Biochemist: The target is a (2Fe-2S)-binding protein from Betaproteobacteria: MSEPRVFTMTVEPGGDVVEVQPGATLLEAAWRAGLSLPRSCRNGTCRTCMCRLRSGEVAYRIDWPGLTAEEKADGWILPCVAVARSDVVIHQPEAKPREPENRPARSRGF

The starting antibody Fv, numbered sequentially along each chain, is: VH: QITLKESGPTLVKPTQTLTLTCTVSGFSLTDNEVHWIRQPPGKALEWLGVIWANGKTTYNAAFMSRLTITKDNSKNQVVLTMNNMDPVDTATYYCARIDRKTLMLAYWGQGTLVTVSS VL: DIQMTQSPSSLSASVGDRVTITCKASQDVRRKLAWYQQKPGKAPKLLIYDAKSRATGVPDRFSGSGYGTDFTFTISSLQPEDIATYFCQQGFNLPYTFGQGTKLEIK

Here is the predicted structure of the unmutated complex.
Amino acid sequence: MSEPRVFTMTVEPGGDVVEVQPGATLLEAAWRAGLSLPRSCRNGTCRTCMCRLRSGEVAYRIDWPGLTAEEKADGWILPCVAVARSDVVIHQPEAKPREPENRPARSRGF
Amino acid sequence: QITLKESGPTLVKPTQTLTLTCTVSGFSLTDNEVHWIRQPPGKALEWLGVIWANGKTTYNAAFMSRLTITKDNSKNQVVLTMNNMDPVDTATYYCARIDRKTLMLAYWGQGTLVTVSS
Amino acid sequence: DIQMTQSPSSLSASVGDRVTITCKASQDVRRKLAWYQQKPGKAPKLLIYDAKSRATGVPDRFSGSGYGTDFTFTISSLQPEDIATYFCQQGFNLPYTFGQGTKLEIK
């Protein structure tokens, strides 16, 4: 029938659209496309990446994502561990172009 | 306080181009999207399109051949241009913005009635 | 595009009555369904989002329910100030689409 599909993630209100490869998390897909989403998880358990899903479906790479049942029902997701099951639209006003890592200014003494 | 206000002509002749301006206050166009919606008299609202914070646009396919949405972030203005107006395009035109809690259109301008007739 | 079909198109009721309006989506929209109130000459006012949640400042006589394709909006005890047109909107996919509205009048 149809082949496995690469999905898109639209990030509102900024307007960026990125491709989400099968099995990639939303955070990974954004990073590959040059888009920085909130992240901070040194241990993978913080909720810094948490945002609202407007449309589409996600599944989680882990059995126990750190969301309550009420938060899931209200459309909260964790892009750092969520994978797309359809095209998705998320609301993340903090999304920004990824800055390349800056090096300290070098003195003329190369 | 978030506000939006539509301005422009109230009467347009068939085949002419409509230009409407939405002037916003209380939020930045660099951080927020703006939608255009219209309502023909006595009929359902019709979503026309959106300009995203990054300047990209998404249009309703039914209108995209004659619809352009642009903005000037520094002037807090979003501009709707619709070509080849017809009497069926007579409607109240609104600009609106999503509320971040509800993720629904909660901030609306007062609307401006545009009549298209000879 | 997702079509929204609303019923009834008009309704006349007495103060204190329970009023029910229905909305059917042509495709599954999950709970991304809003209800608006619109008074003549005014912009729409958001009453209900996510099918059942009241927007800030909305009286508790207004409620909503449903998931997927079939949605219901209820005014538990109609008040004189509730004269308006009410309509649903799906917020699942662009283009956003709206029900044709229910004009509510007081007897």
């Amino acid at each position: 029938m149809s082949e496995p599909r690469v999905f898109t993630m639209t990030v509102e209100p900024g307007g960026d659209v990125v491709e989400v490869q099968p099995g990639a998390t939303l955070l990974e897909a954004a990073w590959r496309a040059g888009l920085s989403l909130p992240r901070s998880c040194r241990n993978g358990t913080c909720r810094t990446c948490m945002c609202r899903l407007r449309s589409g479906e996600v599944a989680y790479r882990i059995d126990w994502p750190g969301l309550t049942a009420e938060e899931k029902a209200d459309g909260w997701i964790l892009p750092c561990v969520a994978v797309a099951r359809s095209d998705v639209v998320i609301h993340q006003p903090e999304a920004k172009p990824r800055e390349p890592e800056n090096r300290p200014a070098r003195s003329r003494g190369f | 306080q978030i506000t939006l206000k539509e301005s422009g002509p109230t009467l347009v002749k068939p085949t002419q181009t409509l230009t409407l301006t939405c002037t916003v206050s209380g939020f930045s166009l660099t951080d927020n999207e703006v939608h255009w919606i219209r309502q023909p008299p006595g009929k359902a609202l019709e979503w026309l399109g959106v300009i995203w914070a990054n300047g990209k646009t998404t249009y309703n396919a039914a209108f995209m051949s004659r619809l352009t949405i642009t903005k000037d972030n520094s002037k807090n203005q979003v501009v709707l241009t619709m070509n080849n107006m017809d009497p069926v395009d007579t409607a109240t035109y609104y600009c609106a913005r999503i509320d971040r809690k509800t993720l629904m259109l909660a901030y609306w301008g007062q609307g401006t009635l545009v009549t298209v007739s000879s | 595009d997702i079509q929204m079909t609303q019923s009834p198109s008009s309704l006349s009721a007495s103060v204190g009555d329970r009023v029910t309006i229905t909305c059917k989506a042509s495709q599954d929209v999950r709970r991304k369904l809003a209800w608006y109130q619109q008074k003549p000459g005014k912009a729409p006012k958001l009453l209900i989002y996510d099918a059942k949640s009241r927007a800030t400042g909305v009286p508790d006589r207004f409620s909503g329910s449903g998931y997927g394709t079939d949605f219901t909006f209820t005014i538990s005890s109609l008040q004189p100030e509730d004269i308006a047109t009410y309509f649903c909107q799906q917020g699942f996919n662009l283009p956003y689409t709206f029900g044709q509205g229910t004009k509510l009048e007081i007897k």

Structural biologist: Every structure and binding outcome discussed here is a computational prediction, not a measurement.

Biochemist: The first trial is heavy p.Asn32Phe. What happens?

Structural biologist: Heavy Asn32, in CDR-H1, only grazes target Pro13. The variant scores far below the starting design, which remains the parent sequence. It has no reliable predicted pose, and so slight an original contact doesn't explain the drop.

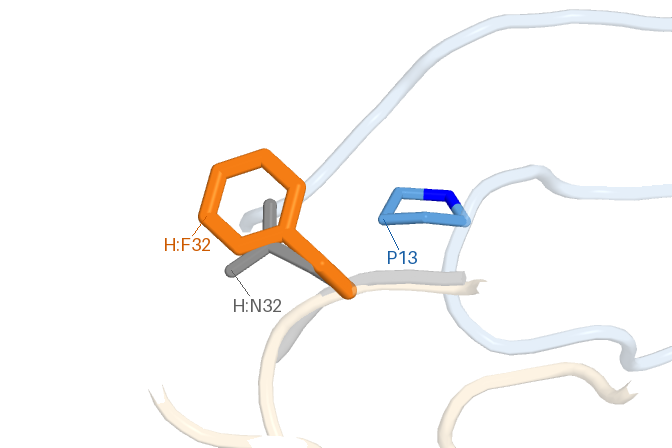
Heavy p.Asn32Phe beside target Pro13, with the old side chain gray, the new one orange and the target blue. Dashes in these pictures mark polar contacts in a single prediction; the text counts only contacts that most of the models share.

Biochemist: What about heavy p.Glu33Asp with light p.Arg30Tyr, p.Phe92Leu and p.Leu94Asp?

Structural biologist: Heavy Glu33 rests on target Pro13, and light Arg30 forms a salt bridge with target Glu57. The light Phe92 backbone hydrogen-bonds to target Arg54 and Ser55, while light Leu94 brushes that arginine. This combination scores far below the parent sequence and cannot be placed confidently. Losing the salt bridge may contribute, but no mutation can be singled out.

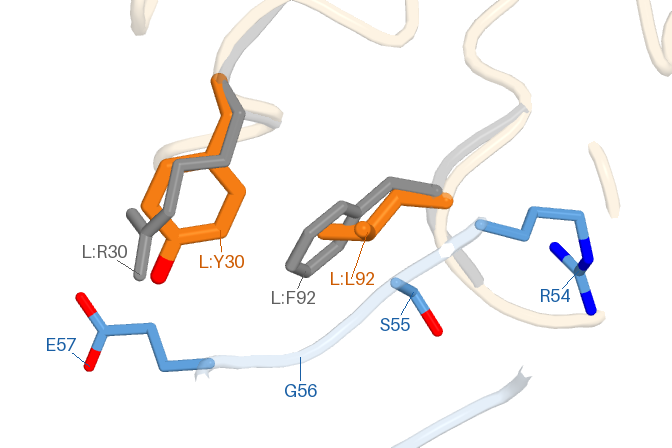
Light p.Phe92Leu and p.Arg30Tyr overlaid on the parent pose, with target Arg54, Ser55, Gly56 and Glu57.

Biochemist: And heavy p.Lys101Gln, in CDR-H3?

Structural biologist: The lysine makes marginal contact with target Arg52. Glutamine scores about level with the parent sequence and isn't kept. Its backbone hydrogen-bonds to that arginine, while light Arg30 loses its packing against target Glu57, so the changes may offset each other.

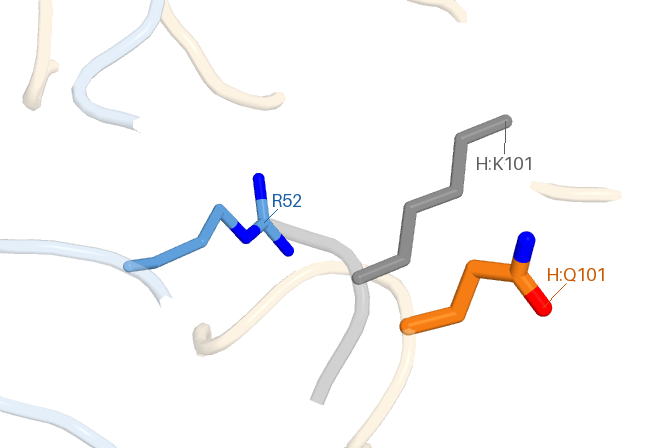
Heavy p.Lys101Gln beside target Arg52.

Biochemist: How does light p.Leu94Trp fare?

Structural biologist: This CDR-L3 leucine hardly reaches target Arg54. With tryptophan, the design scores below the parent sequence, so leucine stays. The new ring does lie against target Val89, but accommodating its bulk may cost more than that contact returns.

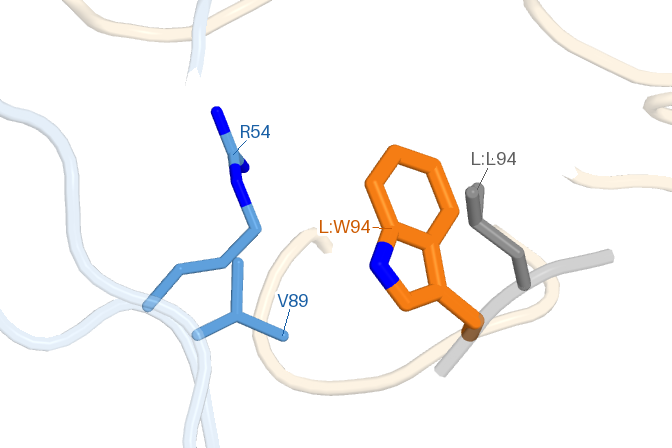
Light p.Leu94Trp with target Arg54 and Val89.

Biochemist: What does light p.Tyr96Glu do in the same loop?

Structural biologist: Light Tyr96 also sits at the fringe of target Arg54. The mutation scores far below the parent sequence and is dropped. No dependable pose emerges. Glutamate could in principle pair with arginine, but the aromatic ring may be needed to support the surrounding loops.

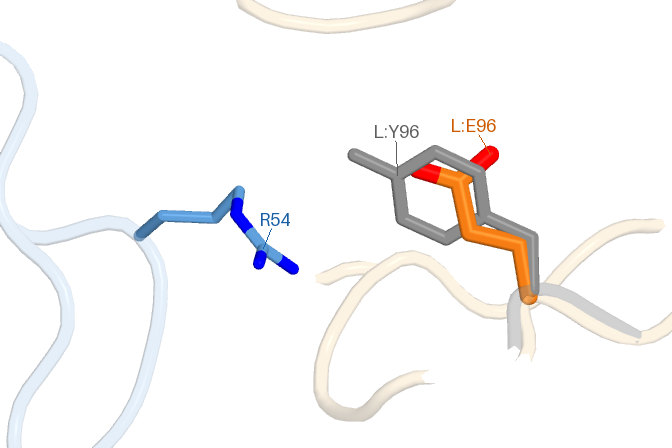
Light p.Tyr96Glu overlaid on the parent pose, beside target Arg54.

Biochemist: Suppose heavy p.Asn32Tyr, p.Glu33Val and p.Asn54His come with light p.Asp50Glu?

Structural biologist: Heavy Asn32 and Glu33 border target Pro13, heavy Asn54 hydrogen-bonds to the backbone of target Gly14, and light Asp50 pairs with target Arg52. The set scores far below the parent sequence, and its placement is uncertain. Disturbing those short polar side chains is a plausible cause, though their effects can't be separated.

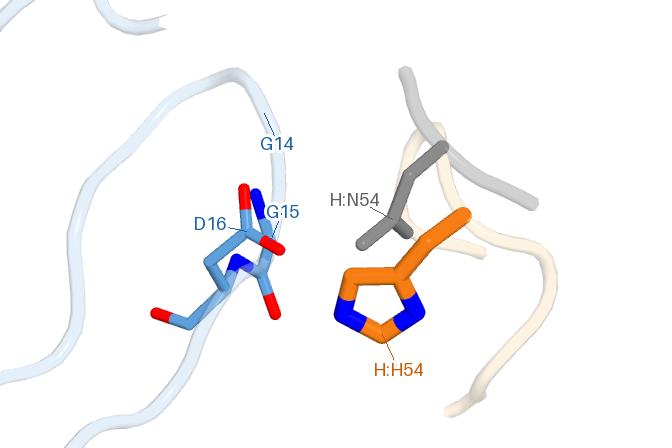
Heavy p.Asn54His overlaid on the parent pose, with target Gly14, Gly15 and Asp16.

Biochemist: What comes of heavy p.Lys56Arg?

Structural biologist: This CDR-H2 lysine just skims target Gly15. Arginine scores above the parent sequence and is carried forward. It hydrogen-bonds to that glycine's backbone, probably helped by the reach of its guanidinium group. The gain comes despite lost packing between heavy Arg100 and target His91, and between light Arg30 and target Glu57.

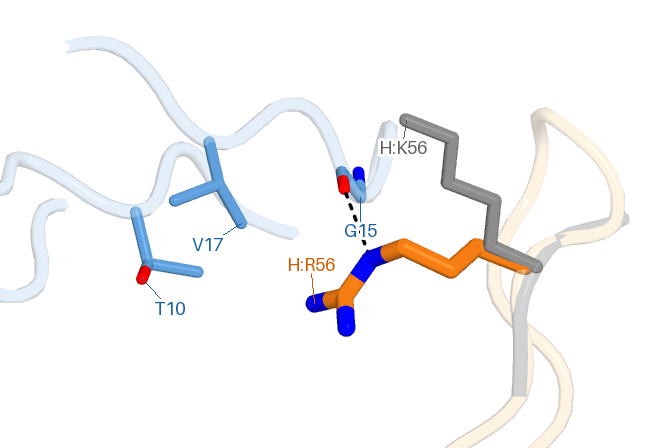
Heavy p.Lys56Arg with target Thr10, Gly15 and Val17.

Biochemist: And the charge reversal heavy p.Arg100Asp?

Structural biologist: Heavy Arg100, in CDR-H3, now leans on target Pro93. The variant scores above the parent sequence and replaces it. Aspartate hydrogen-bonds to target His91, and the heavy Leu103 backbone gains a hydrogen bond to target Arg54. A short acceptor seems to suit the histidine and may let the loop settle closer.

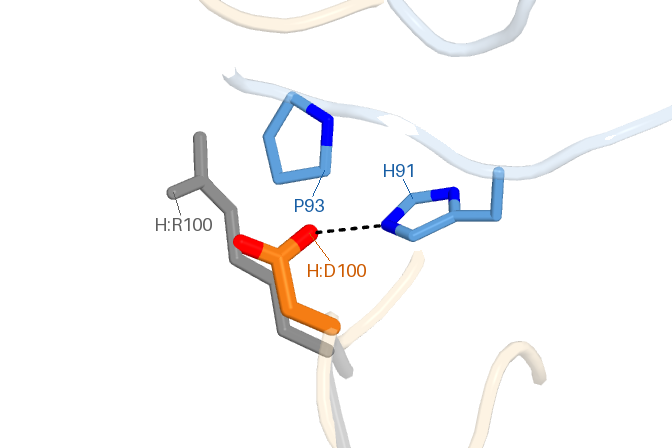
Heavy p.Arg100Asp with target His91 and Pro93.

Biochemist: Where does light p.Asn93Leu land?

Structural biologist: In the current parent sequence, light Asn93 hydrogen-bonds to target Ser55. Leucine scores neither clearly above nor below it and isn't adopted. It keeps only a faint contact with the serine. Target Arg52 loses both its salt bridge with light Asp50 and its like-charged neighbor, light Lys32, so losses and relief may balance.

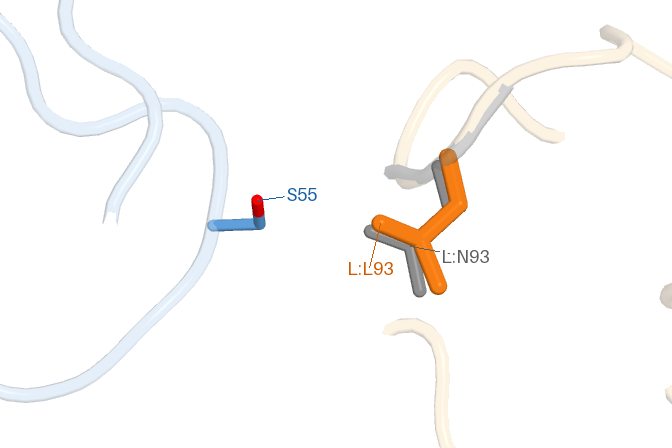
Light p.Asn93Leu beside target Ser55.

Biochemist: The next trial combines heavy p.Trp52Tyr and p.Arg56Lys with light p.Lys32Glu and p.Phe92Tyr. How does it compare?

Structural biologist: Heavy Trp52 covers target Glu12, Pro13 and Gly15, and heavy Arg56 bonds to that glycine. Light Lys32 lies against target Arg54 near Arg52, and light Phe92 against target Ser55. Together the mutations score below the parent sequence, so none is kept.

Heavy Tyr52 hydrogen-bonds to target Glu12, light Tyr92 bonds to the target Gly56 backbone, and light Glu32 forms salt bridges with both target arginines. However, heavy Lys56 merely rests on target Val17, light Tyr96 loses a hydrogen bond to target Arg54, and heavy Glu33 approaches the like-charged target Glu12. Undoing the earlier arginine gain probably contributes to the decline.

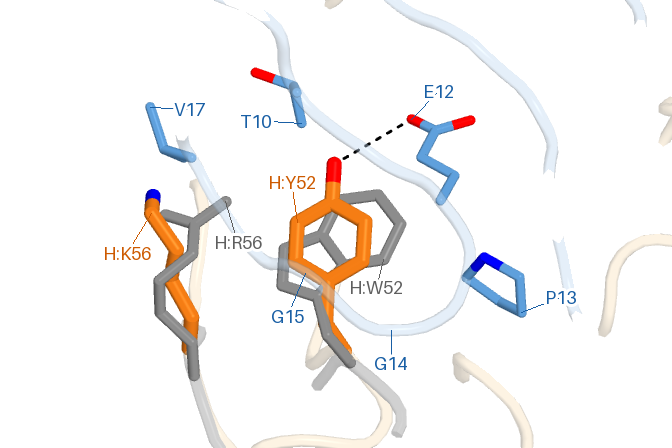
Heavy p.Trp52Tyr and p.Arg56Lys with target Glu12, Pro13, Gly15 and Val17.

Biochemist: What about heavy p.Asn54Thr, p.Arg56Lys and p.Ile98Leu, plus light p.Asn93Arg?

Structural biologist: Heavy Asn54 and Arg56 hold the target backbone at Gly14 and Gly15, heavy Ile98 grazes target Arg54, and light Asn93 bonds to target Ser55. This variant scores far below the parent sequence and is set aside.

Heavy Thr54 still bonds to target Gly14 but loses the backbone-to-backbone link. Heavy Lys56 turns to a salt bridge with target Asp16, heavy Leu98 stays peripheral, and light Arg93 finds no stable partner. A looser fit around the glycines may be responsible, though this trial isolates nothing.

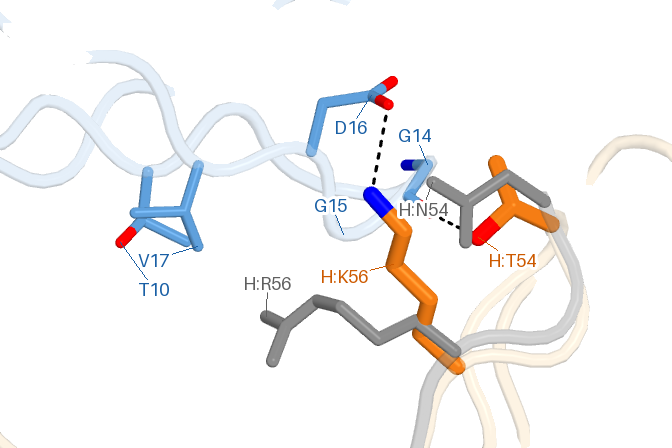
Heavy p.Asn54Thr and p.Arg56Lys with target Gly14, Gly15, Asp16 and Val17.

Biochemist: How about heavy p.Asp100Leu?

Structural biologist: The aspartate hydrogen-bonds to target His91. Leucine scores far below the parent sequence, so aspartate stays. There is no trustworthy pose to inspect, but a leucine side chain cannot make that bond. Since arginine also supports a defined pose, this position seems to prefer a polar residue.

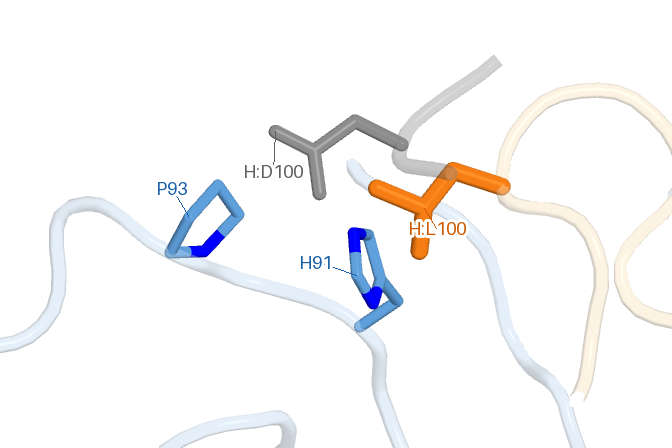
Heavy p.Asp100Leu with target His91 and Pro93.

Biochemist: And heavy p.Trp52Tyr by itself?

Structural biologist: The tryptophan spans target Glu12, Pro13 and Gly15. Alone, tyrosine scores above the parent sequence and joins it. It preserves that packing and adds a hydrogen bond to target Glu12, while light Lys32 gains one to the target Asp74 backbone. These apparently outweigh heavy Glu33 moving near target Glu12. The earlier combination evidently masks a useful mutation.

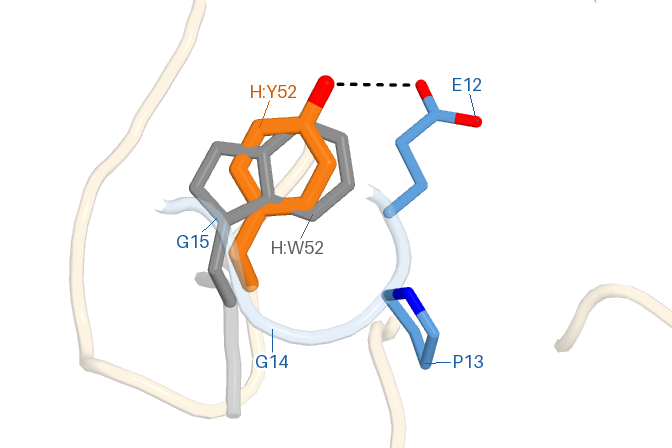
Heavy p.Trp52Tyr with target Glu12, Pro13, Gly14 and Gly15.

Biochemist: What happens with heavy p.Asp31Ser?

Structural biologist: This CDR-H1 aspartate scarcely meets target Pro13. The variant scores on a par with the parent sequence, which is retained. Serine is just as peripheral, which probably explains the lack of change.

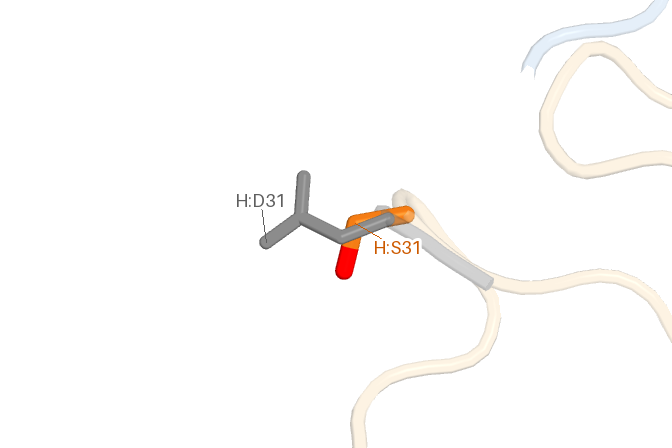
Heavy p.Asp31Ser, with no target residue close enough to be drawn.

Biochemist: What of heavy p.Asn32Tyr with light p.Lys32Met, p.Ser53Lys and p.Phe92Tyr?

Structural biologist: Heavy Asn32 brushes target Pro13. Light Lys32 touches target Arg54 and bonds to the target Asp74 backbone, light Ser53 has no consistent partner, and light Phe92 lies over target Arg54 and Ser55. The combination scores above the parent sequence and is adopted.

Heavy Tyr32 now sits against target Pro13, which heavy Tyr52 releases. Light Met32 keeps the contact with target Arg54 without a positive charge, light Lys53 forms a salt bridge with target Asp74, and light Tyr92 adds a hydrogen bond to the target Gly56 backbone. Light Arg31 gains bonds to the target backbone at Leu53 and Asp74, but loses a salt bridge with target Glu70 and nears target Arg52. Better charge matching and added contacts may explain the gain, but the credit belongs to the group.

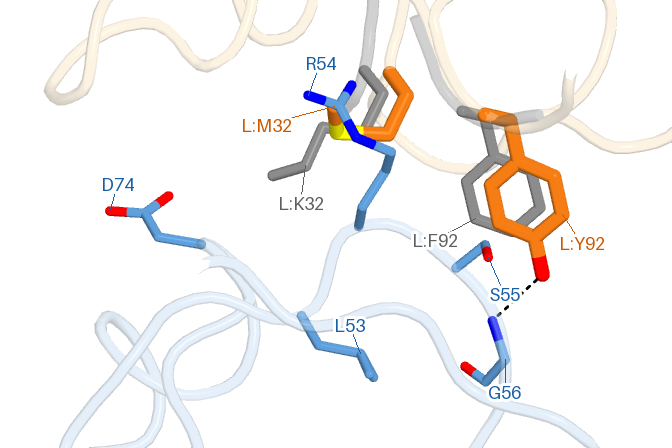
Light p.Phe92Tyr and p.Lys32Met with target Leu53, Arg54, Ser55, Gly56 and Asp74.

Biochemist: Which design is best overall?

Structural biologist: That one, which scores far above the start and has a confidently predicted interface. It carries heavy p.Asn32Tyr, p.Trp52Tyr, p.Lys56Arg and p.Arg100Asp, with light p.Lys32Met, p.Ser53Lys and p.Phe92Tyr.

Its sequence is: VH: QITLKESGPTLVKPTQTLTLTCTVSGFSLTDYEVHWIRQPPGKALEWLGVIYANGRTTYNAAFMSRLTITKDNSKNQVVLTMNNMDPVDTATYYCARIDDKTLMLAYWGQGTLVTVSS VL: DIQMTQSPSSLSASVGDRVTITCKASQDVRRMLAWYQQKPGKAPKLLIYDAKKRATGVPDRFSGSGYGTDFTFTISSLQPEDIATYFCQQGYNLPYTFGQGTKLEIK

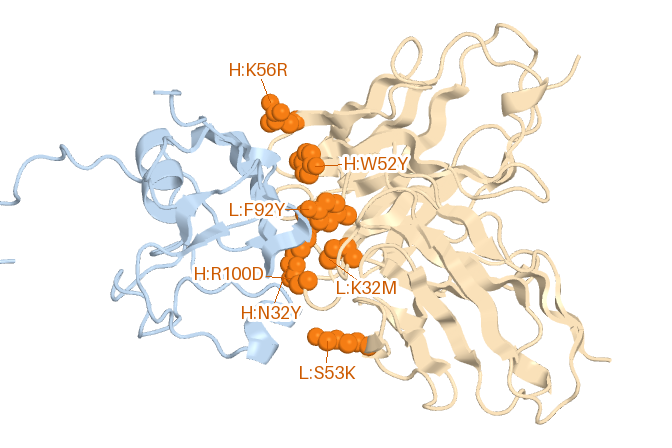
The final complex, with the target pale blue, the binder pale orange and side chains that differ from the start as orange spheres.

Biochemist: So what does this target want from a binder?

Structural biologist: The predictions favor a heavy chain that grips the target from Glu12 to Gly15, where glycines leave the backbone accessible. That means tyrosine at heavy 52 for packing and hydrogen bonding, heavy Ala53 and Asn54 for backbone pairing, and a long donor, arginine, at heavy 56. Target His91 is best met by a short acceptor, heavy Asp100, with heavy Leu103 packed alongside.

On the light chain, they favor complementary charges: Arg30, Asp50 and Lys53 facing target Glu57, Arg52 and Asp74, respectively. Neutral light Met32, Tyr92 and Tyr96 surround target Arg54, although the light-chain mutations are supported only as a group with heavy Tyr32.

They disfavor leucine at heavy 100, tryptophan at light 94 and glutamate at light 96. Phenylalanine alone at heavy 32 also fares poorly, despite the tyrosine there in the best design. Combinations that give up bonds to the target's glycine loop are best avoided too, even when they add salt bridges.